# Exploring an antibody Fv against an Ignicoccus HEPN domain-containing protein

The target is a HEPN domain-containing protein from Ignicoccus: MDAWRKTAEEYLWMADILSTMGRYSGALLLLCHAYDVCMKWRNGDQDKTPFKYVPKECPTLIFPSGDETPEDLVTLDHVIEMSAKVKKCLGLQ

The starting Fv, with heavy (HC) and light (LC) chains each numbered sequentially: VH: QVQLQQPGSELVRPGASVKLSCKASGYTSRIFSIHWVKQRPGQGLEWIGNIDPSDGDTNYNEKFKRKATLTVDTSSNTAYMELSSLTSEDSAVYFCTVRTPNYWGQGTSVTVSS VL: DVVMTQTPLSLPVSLGDQASISCRSSQSYSGLIGLNVLHWYLQKPGQSPKLLIYKATERASGVPDRFSGSGSGTDFTLKISRVEAEDLGVYFCSQYYDVRATFGGGTKLEIK

Co-folded model of the target and the binder:
Amino acid sequence: MDAWRKTAEEYLWMADILSTMGRYSGALLLLCHAYDVCMKWRNGDQDKTPFKYVPKECPTLIFPSGDETPEDLVTLDHVIEMSAKVKKCLGLQ
Amino acid sequence: QVQLQQPGSELVRPGASVKLSCKASGYTSRIFSIHWVKQRPGQGLEWIGNIDPSDGDTNYNEKFKRKATLTVDTSSNTAYMELSSLTSEDSAVYFCTVRTPNYWGQGTSVTVSS
Amino acid sequence: DVVMTQTPLSLPVSLGDQASISCRSSQSYSGLIGLNVLHWYLQKPGQSPKLLIYKATERASGVPDRFSGSGSGTDFTLKISRVEAEDLGVYFCSQYYDVRATFGGGTKLEIK
Repeated sequence: MDAWRKTAEEYLWMADILSTMGRYSGALLLLCHAYDVCMKWRNGDQDKTPFKYVPKECPTLIFPSGDETPEDLVTLDHVIEMSAKVKKCLGLQ
Repeated sequence: QVQLQQPGSELVRPGASVKLSCKASGYTSRIFSIHWVKQRPGQGLEWIGNIDPSDGDTNYNEKFKRKATLTVDTSSNTAYMELSSLTSEDSAVYFCTVRTPNYWGQGTSVTVSS
Repeated sequence: DVVMTQTPLSLPVSLGDQASISCRSSQSYSGLIGLNVLHWYLQKPGQSPKLLIYKATERASGVPDRFSGSGSGTDFTLKISRVEAEDLGVYFCSQYYDVRATFGGGTKLEIK
């Protein structure tokens, strides 16, 4: 289970890099995965089904909406708010 | 676009509690949080806290941790803030807001008076 | 704790003047997505704040190009190239650290 926590931390770190480069859709995608993995770590759940433990906003924002792509839809504020949930799950507040 | 509806005013007595509502409509599945902000007459804005409407997760400014309680009713898409043990210092306009897409409710003016 | 210092507190202008408002934060932080984000809001009398500039420099939808934001780190500036009557009100900067926000004290833009 330490590997699950480490994986979530690695996804958070990668999301930070993408965020500093202004690539918010990719950052959010990684944060959604980080949160899912972190919650699996917290619950002792080794189910590898993606997105078992994500907010509804994750699937909403990481897929196209009509002619709009996640690059069009995702803002820095989305990244900040989701990163705060990941950090809280990891105990990094 | 997300819109937030708040009642215009509440008149309450000192020592009582009040529960302020914030009804969300529009593309609510695209927001992670509803935030609450206090504005006293002629003064600046203070962040009170936030709540995630999907799971009820909250964060509070330490200043308000014993004053405000944030909840959500997902069936009605309504967020609530309860203010307890009201004093004249609690007389203010209280906004609910989302950061992205950005929208501020019109605010509820709370007046604490005997 | 972040403190936002906003100057001036009152900015009397004539219509058509250029206006400039300054906002300074007590810290600049970056880390595991701890980026500080600065936004500018306009609050007209009796109304709620409305987003004007996000991420220090980007105009919100529908905001005229006479508004511009600049700055980074701890020092930020909002400029209005030609003040119009609908621009009058109180301007606030806001800085976010994670979910928490701190607001500047406000600048009242008013007619001389």

Every structure and binding outcome here is a computational prediction, not a measurement.

## 1. HC D57E

HC D57, in CDR-H2, forms salt bridges with target K85 and K88. Our model estimates that lengthening it to glutamate greatly diminishes binding. The mutant has no reliable pose to inspect, but since the charge is conserved, side-chain reach probably matters here.

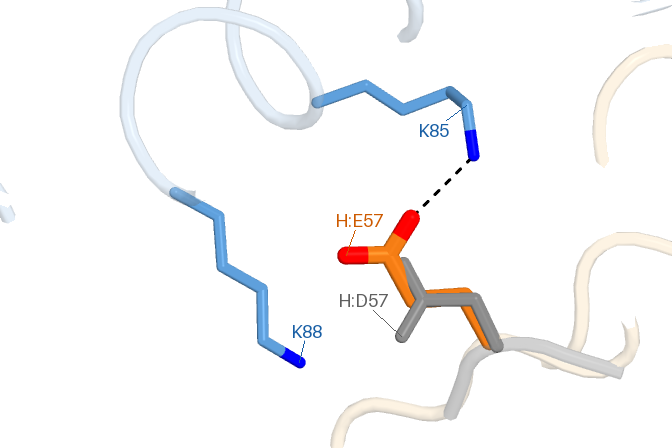
HC D57E beside target K85 and K88, with the old side chain gray, the new one orange and target residues blue. Throughout, dashed lines are the polar contacts of just the one model drawn; the text goes by what most predictions agree on, which may be fewer bonds.

## 2. LC K55F

LC K55, in CDR-L2, hydrogen-bonds to target Y24 and rests against L76. If K55F is tested, it should come out far behind the starting design. The model cannot place this mutant with confidence. Phenylalanine cannot supply lysine's hydrogen bond, and its rigid ring may fit poorly.

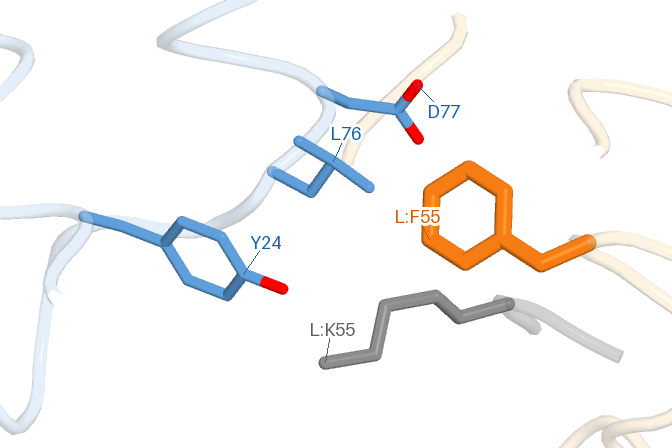
LC K55F with target Y24, L76 and D77.

## 3. HC P101L

HC P101, in CDR-H3, makes no lasting contact with the target. Leucine here makes for a better predicted binder, and this mutant becomes the best design so far.

The leucine has no persistent contact either, but the pose shifts. HC S29 gains packing and a hydrogen bond with target E57, while HC R30 leaves target L61, S65 and H78 and approaches the like-charged K56. Removing proline's backbone constraint may let the Fv settle differently.

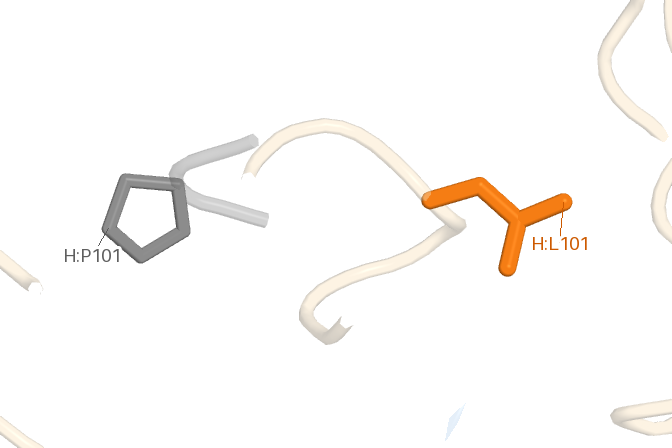
HC P101L, with the old binder laid onto the new pose and no target residue close enough to draw.

## 4. LC V99Y

LC V99, in CDR-L3, sits against target A84. The model estimates that tyrosine weakens binding, so valine stays. The ring keeps that contact, reaches target K88 and hydrogen-bonds to Q93. However, the hydrogen bonds from HC S29 to target E57 and LC Y97 to target K87 disappear. Accommodating the ring may cost more than it gains.

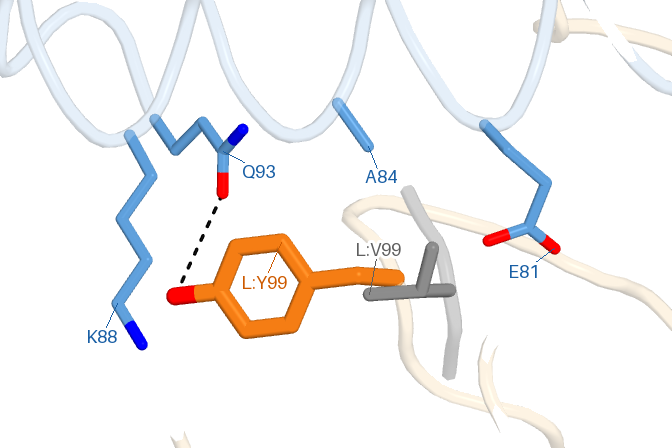
LC V99Y with target E81, A84, K88 and Q93.

## 5. HC T28K

HC T28, in CDR-H1, only grazes target E57. In a test, T28K should fall behind the best design so far. Despite its complementary charge, lysine forms no salt bridge. LC I33 loses a backbone hydrogen bond to target K87, but the local contacts do not explain the result.

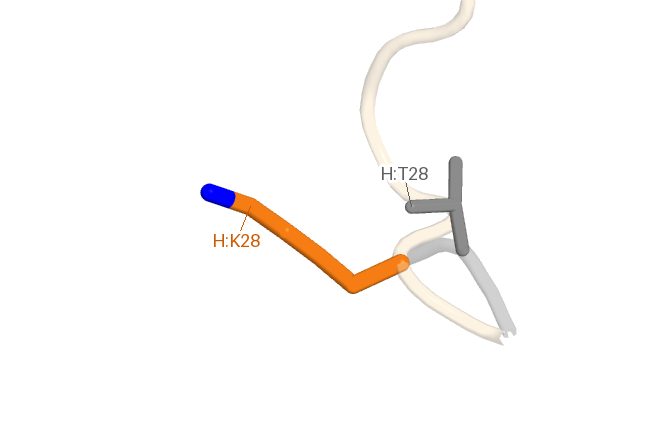
HC T28K, with no target residue near enough to show.

## 6. LC D98E

LC D98, in CDR-L3, forms a salt bridge with target K87. Glutamate makes for an essentially unchanged predicted binder, and aspartate is retained. The bridge survives and the longer side chain touches target Q93, while neighboring LC Y96 and Y97 lose contacts. The gains and losses may cancel.

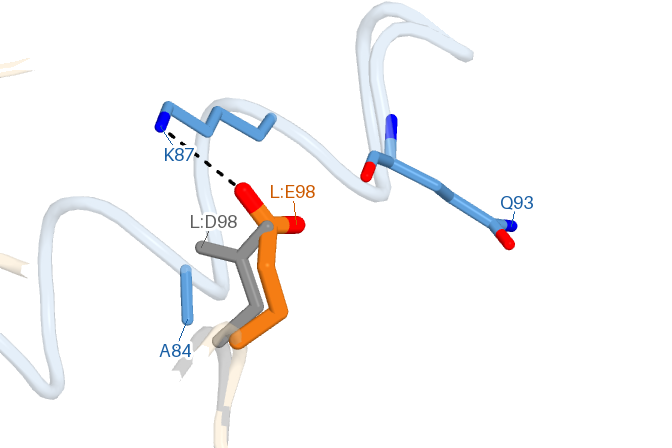
LC D98E with target A84, K87 and Q93.

## 7. LC Y97P

LC Y97, also in CDR-L3, hydrogen-bonds to target K87. Our model estimates that proline sharply reduces binding, and it yields no trustworthy pose. Proline removes both the aromatic side chain and the backbone NH, and may distort the loop.

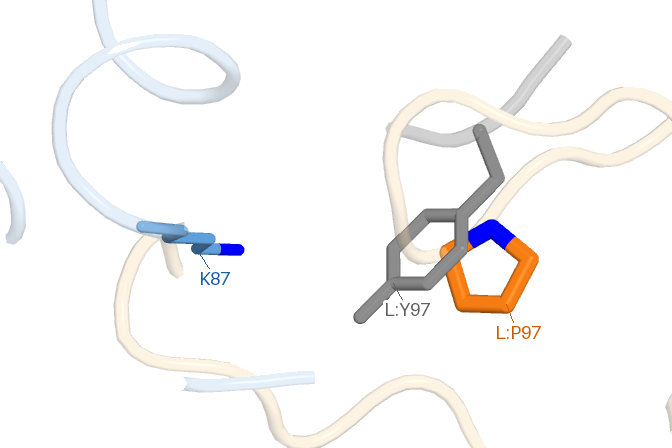
LC Y97P beside target K87.

## 8. LC I33R

LC I33, in CDR-L1, nestles among target L12, A15, D16 and S83, with backbone hydrogen bonds to D16 and K87. If tested, I33R should trail the best design so far. Arginine keeps only the backbone bond to K87. Despite the nearby aspartate, this patch seems to prefer compact hydrophobic packing to a long, charged side chain.

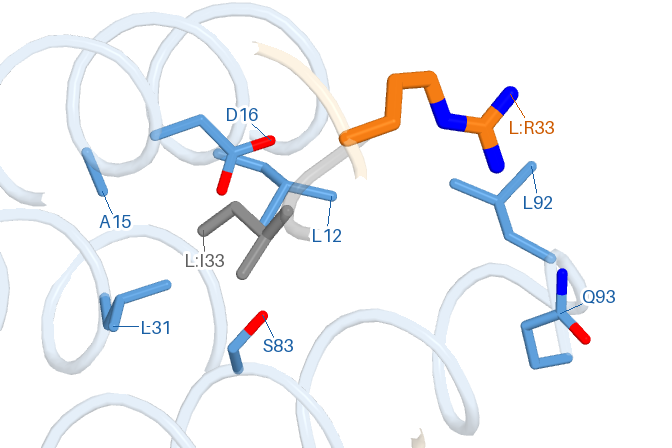
LC I33R with target residues including L12, A15, D16 and S83.

## 9. HC S54D

HC S54, in CDR-H2, lightly brushes target P55 and K85. Aspartate makes for a better predicted binder and is carried forward, giving HC P101L + HC S54D.

The new side chain lies against P55 and forms a salt bridge with K85. Adding a short acid beside this lysine probably explains the gain, even though LC Y97 loses its hydrogen bond to target K87.

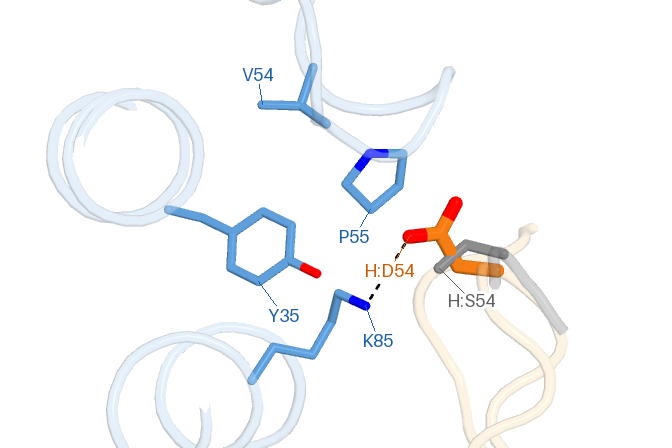
HC S54D with target Y35, V54, P55 and K85.

## 10. LC V37Y

LC V37, in CDR-L1, leans on target I80. The model estimates a large loss of binding with tyrosine. The ring adds contact with target L76 and a hydrogen bond to D77, but HC T100 and LC Y54 both lose their own bonds to that aspartate. The bulky newcomer may disrupt an existing polar network.

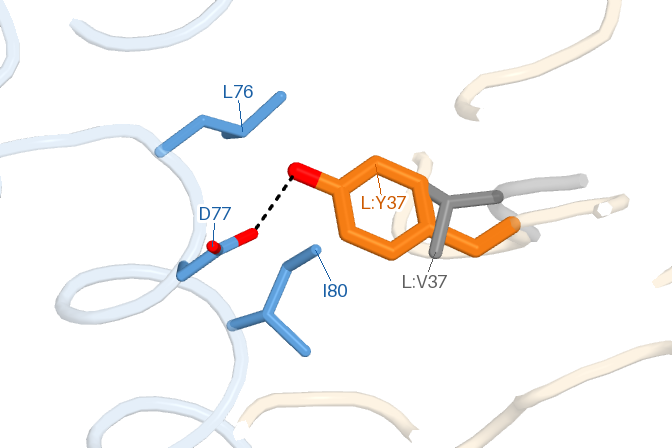
LC V37Y with target L76, D77 and I80.

## 11. HC T100H

HC T100, in CDR-H3, hydrogen-bonds to target D77 and packs against D77 and I80. If T100H is tested, it should finish far behind the best design so far. Histidine preserves these contacts, yet HC I31 loses packing with target H78 and E81, and HC D54 loses its salt bridge. The larger ring may push other loops out of position.

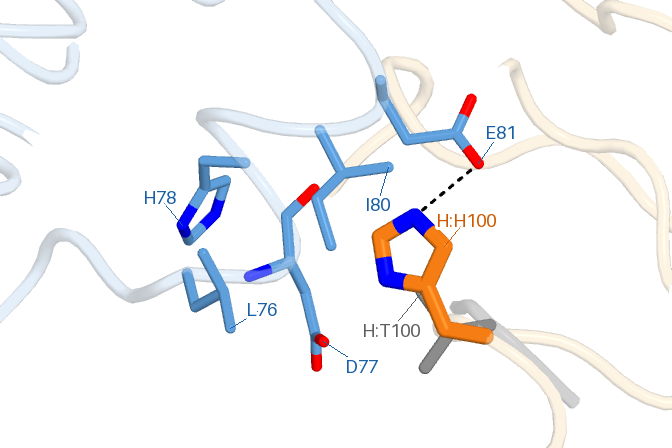
HC T100H with target L76, D77, H78, I80 and E81.

## 12. HC D54P

The recently introduced HC D54 touches target P55 and pairs with K85. Proline makes for a much worse predicted binder. It holds no stable target contact, and neighboring HC D55 also loses its bridge to target K85. Lost charge, a constrained backbone or both could be responsible.

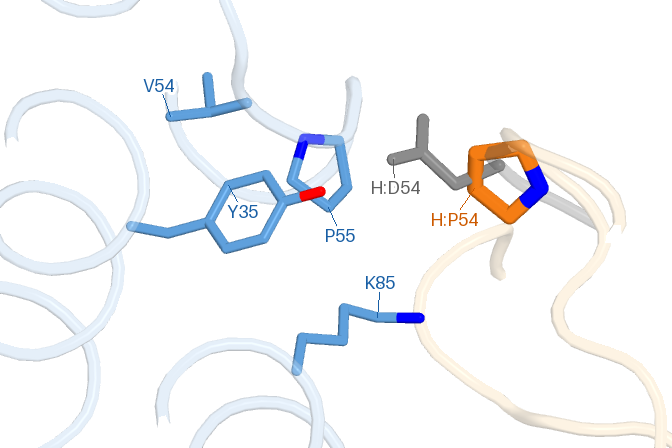
HC D54P with target Y35, V54, P55 and K85.

## 13. HC D54V

Valine now replaces the same aspartate beside target P55 and K85. Our model estimates that binding drops steeply. Like proline, valine fails to engage the target, and the HC D55 bridge is lost too. This points to the missing carboxylate, more than proline's unusual backbone, as the likely shared cause.

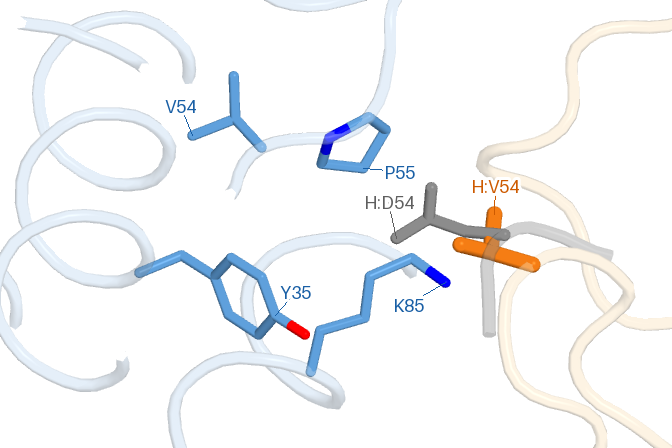
HC D54V with target Y35, V54, P55 and K85.

## 14. HC S29D

HC S29, in CDR-H1, lies against target E57. In a test, S29D should come out about level with the best design so far, so serine stays. Aspartate gains a hydrogen bond to target H78 but puts negative charge beside E57, and the effects plausibly offset each other.

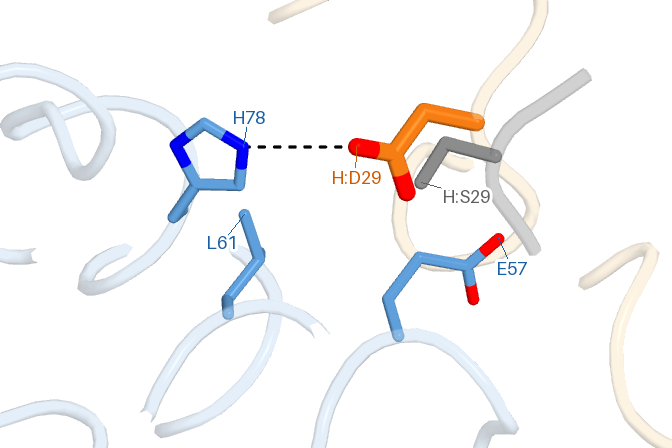
HC S29D with target E57, L61 and H78.

## 15. HC D55L

HC D55, in CDR-H2, forms a salt bridge with target K85. Leucine makes for a worse predicted binder and is not kept. It packs against target Y35 and K85, while HC I31 trades contacts with target E57, H78 and E81 for M82 and K85. Hydrophobic contact apparently cannot replace the charge pair.

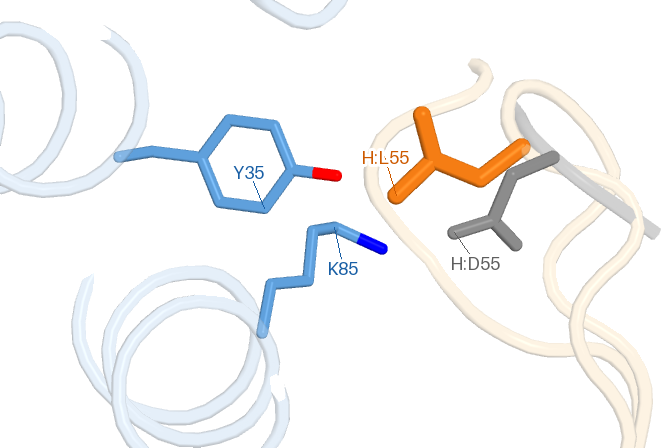
HC D55L with target Y35 and K85.

## 16. LC I33L

LC I33 still contacts target L12, A15, D16 and S83, with backbone bonds to D16 and K87. Our model estimates that leucine boosts binding, and the substitution is kept.

Leucine retains the packing and the bond to D16, though not the bond to K87, and LC L35 gains contact with target L76. Unlike arginine, it preserves hydrophobic character, and its different branching may help the loop settle.

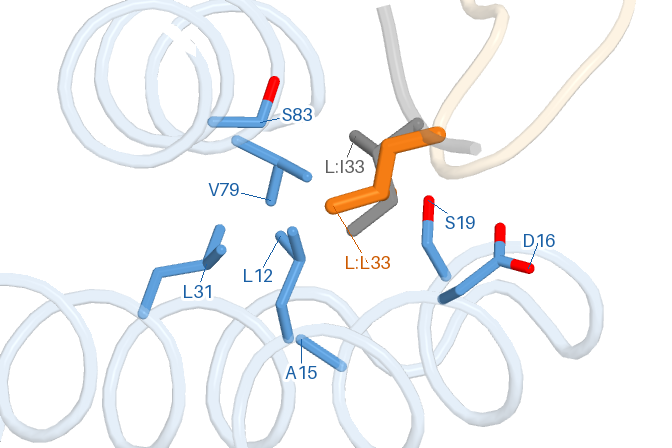
LC I33L with target residues including L12, A15, D16 and S83.

## What this target wants from a binder

The best design overall, HC P101L + HC S54D + LC I33L, is predicted to bind far better than the start: VH: QVQLQQPGSELVRPGASVKLSCKASGYTSRIFSIHWVKQRPGQGLEWIGNIDPDDGDTNYNEKFKRKATLTVDTSSNTAYMELSSLTSEDSAVYFCTVRTLNYWGQGTSVTVSS VL: DVVMTQTPLSLPVSLGDQASISCRSSQSYSGLLGLNVLHWYLQKPGQSPKLLIYKATERASGVPDRFSGSGSGTDFTLKISRVEAEDLGVYFCSQYYDVRATFGGGTKLEIK

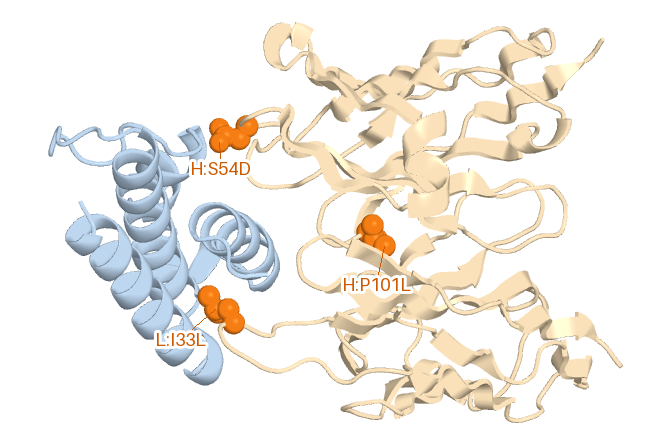
The final complex, with the target pale blue, the binder pale orange and the substituted side chains as orange spheres.

The predictions favor short acidic side chains facing the target's lysines. HC D52, D54 and D55 surround target K85, HC D57 pairs with target K88, and LC D98 meets target K87. Glutamate is tolerated at LC 98 but not at HC 57.

They also favor modest aliphatic side chains against the helices: leucine at LC 33 by target L12 and A15, and valine at LC 37 by target I80. Polar groups complete the interface, with HC R99, T100 and N102 and LC Y54 bonding to target D77, and HC S33 and LC Y96 to target E81. Leucine at HC 101 appears to help indirectly.

The predictions argue against hydrophobic replacements for HC D54 or D55, arginine at LC 33, lysine at HC 28, proline at LC 97, and aromatic rings at HC 100 or LC 37, 55 and 99. A larger side chain can add local contacts while costing others elsewhere, so judge each substitution across the whole interface.